# Editing a minibinder against thioredoxin-dependent peroxiredoxin

Target, thioredoxin-dependent peroxiredoxin: MSVAEGAPAPDFSLPASGGRQVSLTAMKGRPFVLYFYPKADTSGCTKEACDFQEALPALAATGLEVIGVSPDPMKPIEKFAEKYGLTFPLASDAEKQAAEAYGTWVEKSMYGRTYMGMERSTFLIDREGKVARIWRKVKVPGHAKAVMDAAKALG

Starting binder, 66 residues: DKEVERLVRQMEAKMKALKQEKQRLKKLLAQNPGSKSLQKRVIKMESKVIEHEDPMIQFKEVFMNQ

The predicted pose of the binder on its target:
Amino acid sequence: MSVAEGAPAPDFSLPASGGRQVSLTAMKGRPFVLYFYPKADTSGCTKEACDFQEALPALAATGLEVIGVSPDPMKPIEKFAEKYGLTFPLASDAEKQAAEAYGTWVEKSMYGRTYMGMERSTFLIDREGKVARIWRKVKVPGHAKAVMDAAKALG
Amino acid sequence: DKEVERLVRQMEAKMKALKQEKQRLKKLLAQNPGSKSLQKRVIKMESKVIEHEDPMIQFKEVFMNQ
């Protein structure tokens, strides 16, 4: 696992909402945001997705696209997209292949018990498929704006 | 098992308390919408609610078979 700013982004190829397939290869030539969230239709994940949805007109002006990734199966993800009017791709990483490659499937501990879970993270990936910026342990309020601001710096 | 059920009730009680404090701060902000102090406190509380909710949901999925 070797995700680092300035390095090639790890590969992924995932089914996504709206009958789409998303992949690193298909995105080459276009900068994009790849964000990882724990579970569709929970309050934090809903706020994050809606914040990115609200930012889409400004992101489109810069050519930036958004892809969200969660460990949910496709059916809950399609329902989540429909319920909140989310038009960008929401990808299913049910086998955690992308999450493990990006280092977002991490050990967590609560009350002396350990378990694996999705760490809320965001990766800004440039036109050449290299990681321009990494956010880990994301705090949702203000995050989409911070990502948009960083994306403008890509030029 | 009973220890997991006890821990989940503890997490849910804390979740309820965090949501109540968030609502209290939102009401205060609505009464004084220009207050930068209240704006910051609401944002911080929103983050705390999410930061507690995410692991609670994942813990329940792993240990409560939800």

The site spans the target's Pro38 to Cys45, the strands and loops from Lys108 to Arg120, and the Lys139 to Pro141 loop. Binder helix 2 makes most of the contacts, while helix 1 reaches target Met110 and Tyr111. All structures and binding outcomes here are computed rather than measured. Each step edits the parent, the best design so far, and is compared with it.

## Helix 2, across from target Lys39

Step 1. The I57V/E61R change seems to help predicted binding. Binder Val57 keeps isoleucine's contacts with target Lys39 and Thr42. Arg61 gives up glutamate's salt bridge to target Lys39 and hydrogen bonds to the target's Met116 backbone. Binder Glu53 and Gln58 also gain contacts, suggesting a closer fit, though neither edit is isolated. This variant becomes the parent.

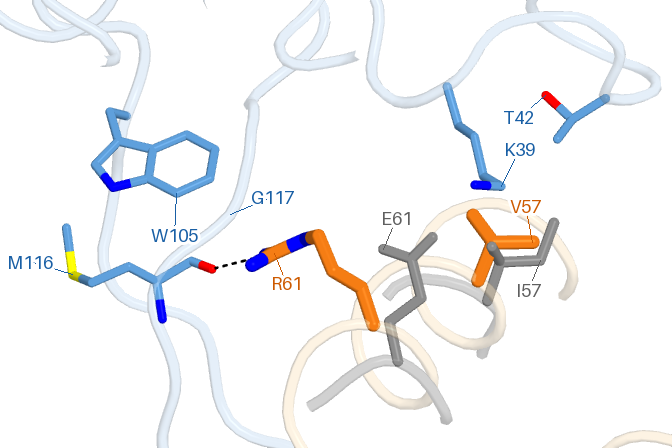
I57V/E61R near target Lys39, Thr42 and Met116, with old side chains gray, new ones orange and target residues blue. The close-ups each come from a single predicted structure, whose polar contacts are dashed; the text follows the consensus of the predictions, so the two can differ.

Step 2. The thing to know about E46P/V57L/R61I/V62W is that it greatly weakens the predicted interaction. The binder cannot be placed reliably. Proline at 46 may disrupt helix 2, isoleucine cannot make Arg61's side-chain hydrogen bond, and tryptophan may crowd target Tyr115, which Val62 touches. The parent stays.

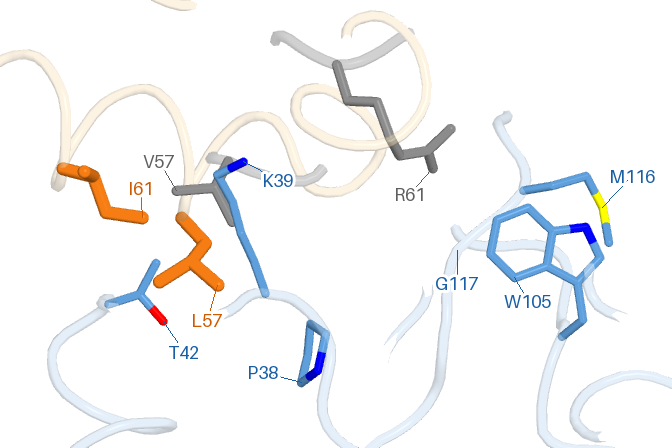
V57L/R61I beside target Lys39, Thr42 and Met116.

## Helix 2, across from target Ser43 and Arg120

Step 3. Under E53M/D54H, the modelled interface becomes far weaker, with no dependable pose. In the parent, Glu53 hydrogen bonds to the side chain and backbone of target Ser43, and Asp54 forms a salt bridge with target Arg120. Removing both carboxylates plausibly removes the anchors that orient the helix.

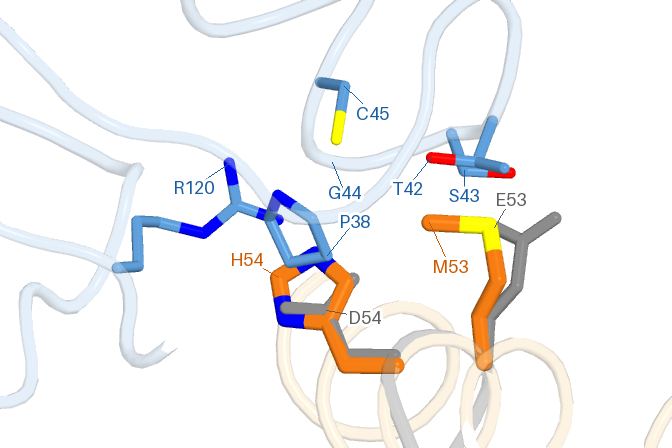
E53M/D54H laid onto the earlier design's pose, near target Ser43 and Arg120.

Step 4. Per the model, binding after E3M/I50V/D54N/P55V moves sharply downward. No bound arrangement is trustworthy. The edits neutralize the binder's partners for target Arg113 (Glu3) and Arg120 (Asp54), and shorten the side chain lying against target Gly44 and Val140. Asparagine keeps roughly aspartate's shape, so lost charge is one candidate explanation.

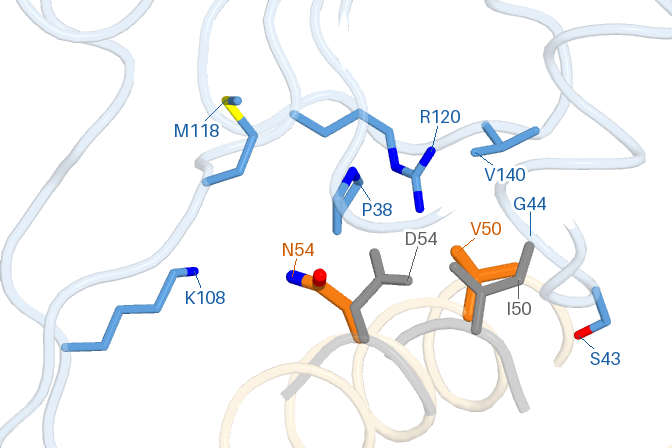
I50V/D54N near target Gly44, Arg120 and Val140.

Step 5. Predicted engagement of the target by the L7V/E53Y/F59I/R61F variant wanes severely, and its placement is uncertain. A bulky ring replaces the carboxylate at target Ser43. The binder also loses Phe59's ring, which rests against target Met110, Arg113 and Tyr115. Either could matter, as could the other edits.

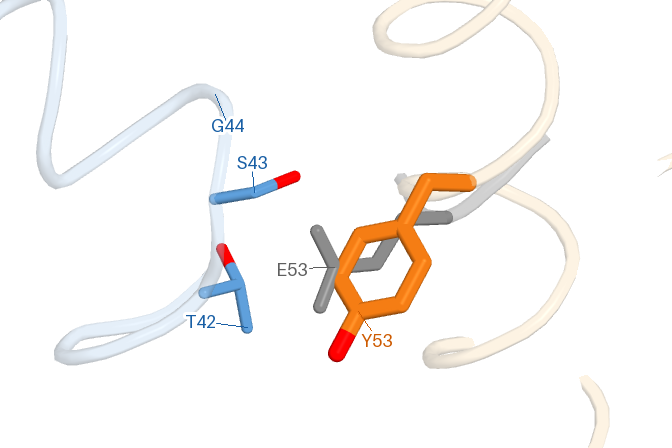
E53Y beside target Thr42, Ser43 and Gly44.

Step 6. In this model, M11I/I50Y/V57Q/F59R appears to leave the binder far worse at binding. It finds no convincing position. Tyrosine may be too large for Ile50's place against target Gly44, and Arg59 would bring a positive charge toward target Arg113.

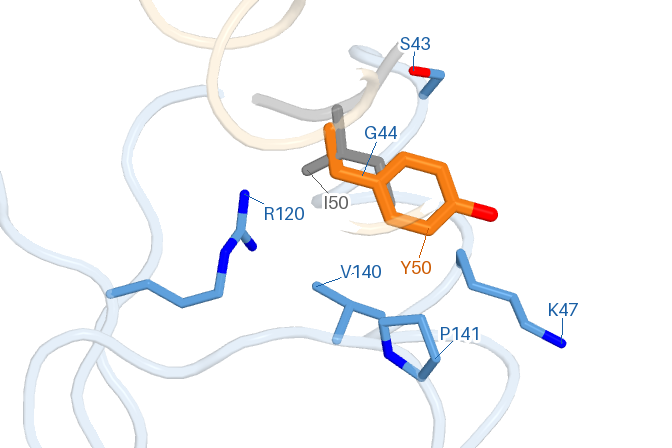
I50Y near target Gly44 and Val140.

Step 7. The K19R/E53K change seems to hurt predicted binding badly, leaving the pose unresolved. Binder Lys19 only grazes target Ser43, and arginine preserves its charge. The likelier cause is Lys53, which cannot accept hydrogen bonds from target Ser43 as glutamate does. The step 1 design remains the parent.

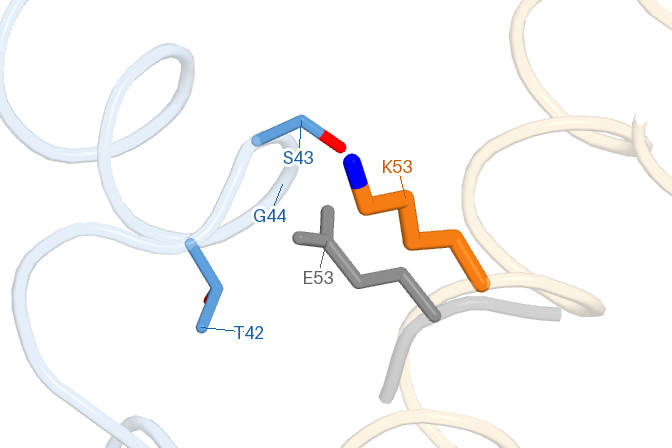
E53K beside target Thr42, Ser43 and Gly44.

## The face around target Met110 and Tyr115

Step 8. The thing to know about V57Y/F63Y is that it weakens the predicted interaction. Binder Tyr57 retains the contacts with target Lys39 and Thr42. Tyr63 stays against target Arg113 and adds a hydrogen bond to the target's Thr114 backbone, but loses Phe63's contact with target Tyr115. The new bond may not repay the altered packing.

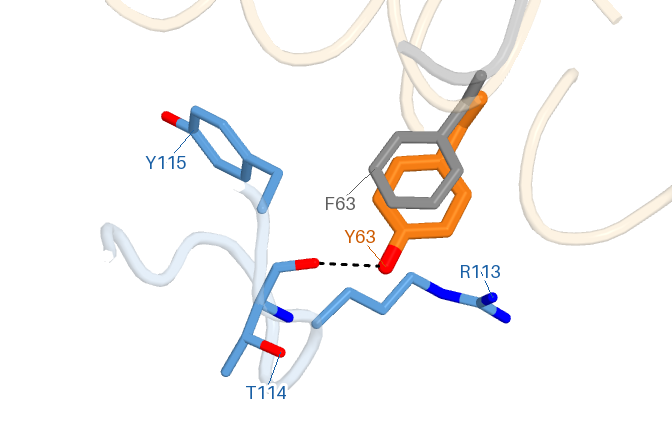
F63Y beside target Arg113, Thr114 and Tyr115.

Step 9. Under M11Y/F59Q, the computed interface becomes much weaker, and no reliable complex emerges. Binder Met11 and Phe59 both touch target Met110 in the parent. Enlarging one and making the other polar probably spoils the fit over this largely nonpolar patch.

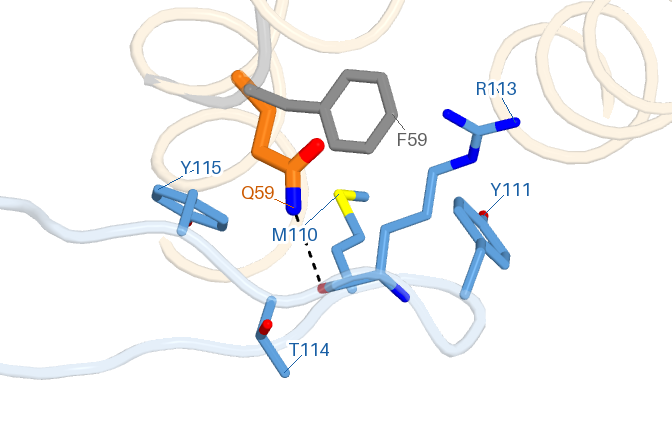
F59Q near target Met110, Arg113 and Tyr115.

Step 10. Per the model, binding after L7M/E53N/F59W/R61S falls steeply. The binder's placement is again unresolved. Trp59 is aromatic but larger than phenylalanine, while Asn53 and Ser61 may be too short for the bonds to target Ser43 and Met116. Their effects cannot be separated.

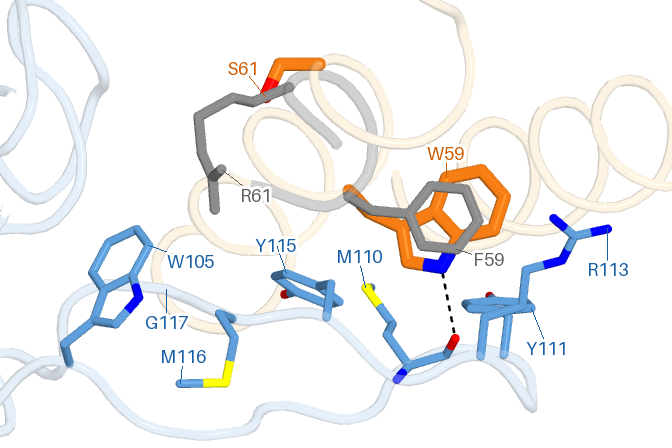
F59W/R61S near target Met110, Tyr115 and Met116.

Step 11. Predicted engagement by the I50M/P55W/Q58V/F59I variant wanes greatly. Binder Met50 adds a contact with target Lys47, and Trp55 spreads from target Met110 to Ser109 and Tyr115. However, Val58 loses glutamine's hydrogen bond to the target's Met118 backbone, and Ile59 makes no lasting contact. Extra bulk elsewhere apparently cannot replace these interactions.

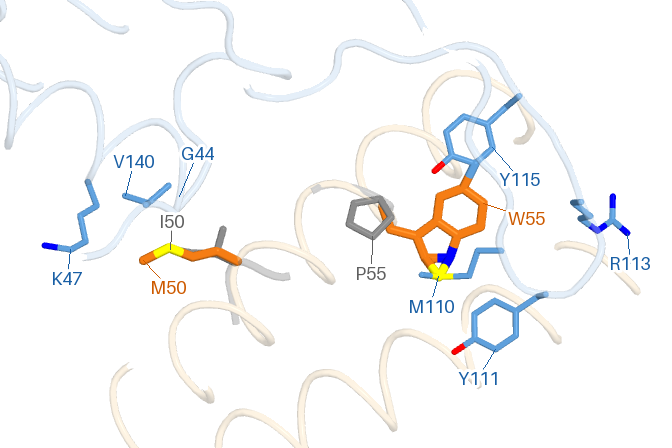
I50M/P55W near target Gly44, Lys47, Met110 and Tyr115.

## The charged contacts

Step 12. In this model, E3R/L7I/E53D/F63Y appears to leave the binder worse at binding. Binder Arg3 turns a salt bridge with target Arg113 into a close pairing of like charges. Asp53 keeps the hydrogen bonds to target Ser43 but no longer touches Thr42. Ile7 still meets target Tyr111, and Tyr63 again bonds to the target's Thr114 backbone. Repulsion and shorter reach are plausible costs.

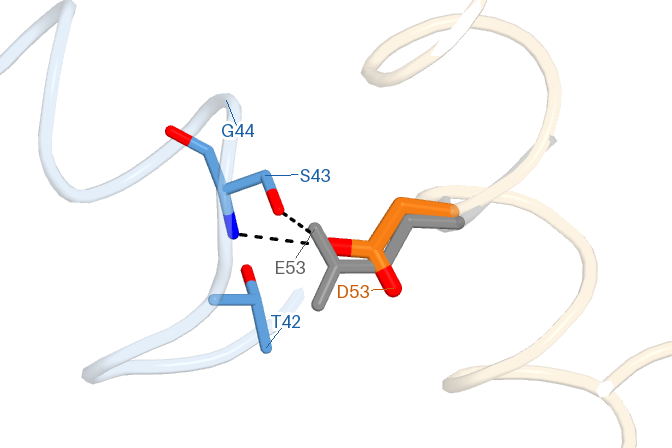
E53D beside target Thr42 and Ser43.

Step 13. The E51M/D54K/P55D/R61Y change seems to hurt predicted binding severely, with no credible pose. Binder Met51 cannot keep glutamate's salt bridge to target Lys139, and Lys54 would place a positive charge opposite target Arg120. These changes could mask whatever Asp55 and Tyr61 do.

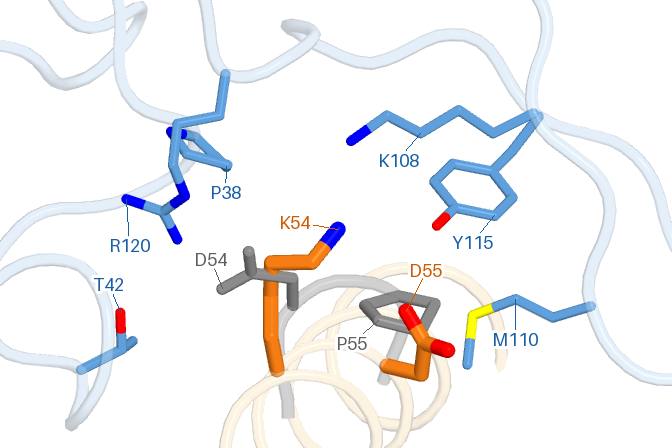
D54K/P55D near target Met110, Tyr115 and Arg120.

Step 14. The thing to know about M11A/E53Q/D54E/R61K is that it greatly weakens the predicted interaction. Binder Gln53 still bonds to target Ser43 and Glu54 still pairs with target Arg120, but they lose contact with target Thr42 and Pro38, respectively. Lys61 drops the bond to target Met116 and sits near the like-charged target Lys39. Ala11 loses target Met110. Binder Ile50, Val57 and Gln58 also shed contacts, suggesting that the helix shifts despite keeping these anchors. The parent is unchanged.

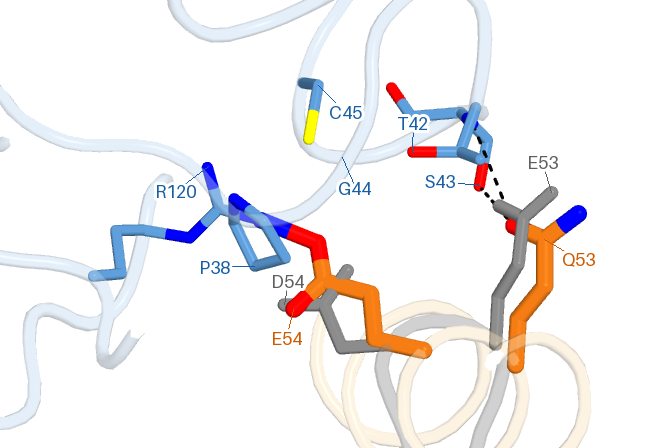
D54E/E53Q near target Pro38, Thr42, Ser43 and Arg120.

## Both helices and the target's Tyr111 loop

Step 15. Under E5R/M11A/I43T/P55D, the predicted interface becomes stronger. Binder Asp55 keeps proline's contact with target Met110 and adds a backbone hydrogen bond to target Tyr115, plausibly using the amide hydrogen that proline lacks. Thr43 touches target Pro141, which Ile43 in the parent does not hold. Ala11 retains only target Tyr111, and Arg5 stays off the interface. Binder Glu53 gains a bond to the target's Gly44 backbone, while Arg61 loses its bond to target Met116.

No edit is isolated, but P55D and M11A can evidently be accommodated, so their earlier poor outcomes probably reflect the accompanying edits. This variant becomes the parent.

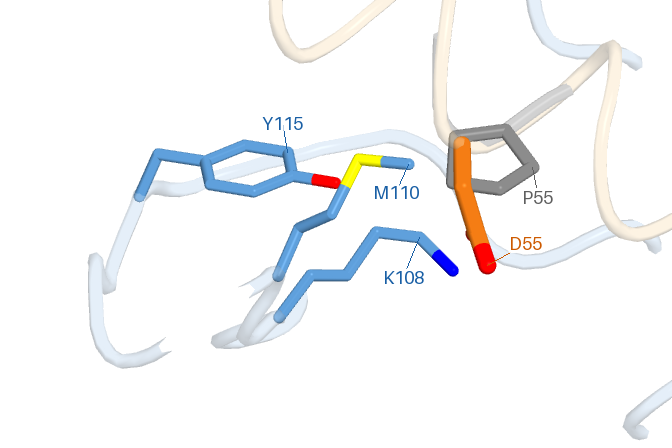
P55D beside target Lys108, Met110 and Tyr115.

Step 16. Per the model, binding after Q10M/Q23A moves neither up nor down to any clear extent. Binder Met10 lies against target Tyr111 just as glutamine does, and position 23 makes no lasting contact either way. Contact with target Met110 passes from binder Asp55 to Ala11. The parent is kept.

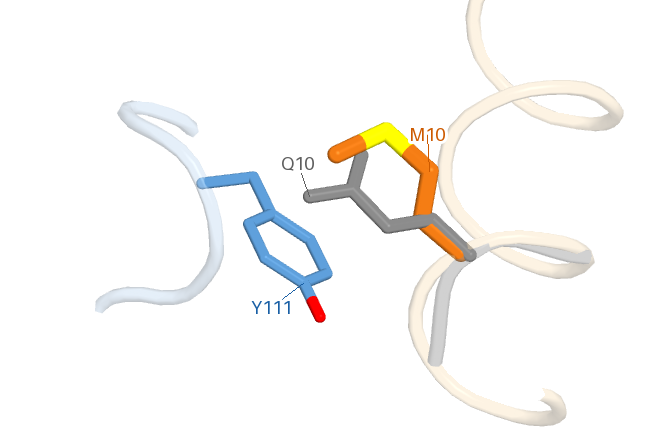
Q10M beside target Tyr111.

## What the target wants

The best design comes from step 15. It carries E5R/M11A/I43T/P55D/I57V/E61R, has a confidently modelled interface, and is predicted to bind far better than the start.

Final binder: DKEVRRLVRQAEAKMKALKQEKQRLKKLLAQNPGSKSLQKRVTKMESKVIEHEDDMVQFKRVFMNQ

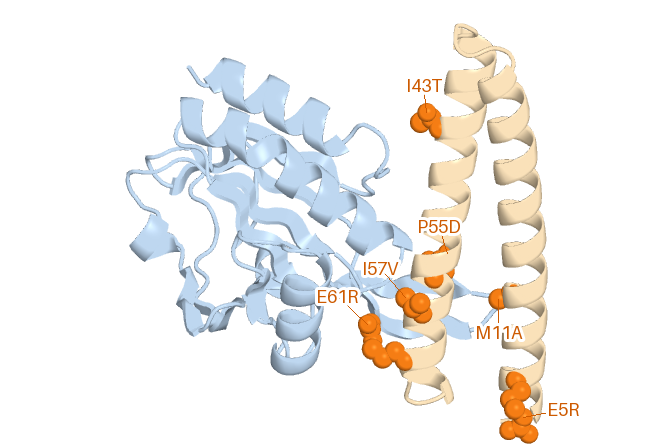
The whole final complex, with the target pale blue, the binder pale orange and side chains that differ from the start as orange spheres.

The predictions favor a helix 2 anchored by Glu53 at target Ser43 and Gly44, Asp54 at target Arg120, and Gln58 at the target's Met118 backbone. Every variant altering these binder positions fares worse, even with similar side chains, although each carries other edits too. Acidic residues opposite target Lys139 (binder Glu51) and, more tentatively, Arg113 (binder Glu3) also seem worth keeping.

Around the anchors, the predictions favor moderately sized nonpolar side chains: Ile50 against target Gly44 and Val140, Val57 against target Lys39 and Thr42, and Phe59, Val62 and Phe63 around target Tyr115. Aspartate suits binder position 55 beside target Met110. On helix 1, Leu7, Ala11 and either glutamine or methionine at 10 cover target Tyr111.

The predictions argue against positive charges at binder positions 3, 53, 54 and 59, bulky rings at 50, 53 and 57, and any of the tested replacements for Phe59, even when the variant gains contacts elsewhere.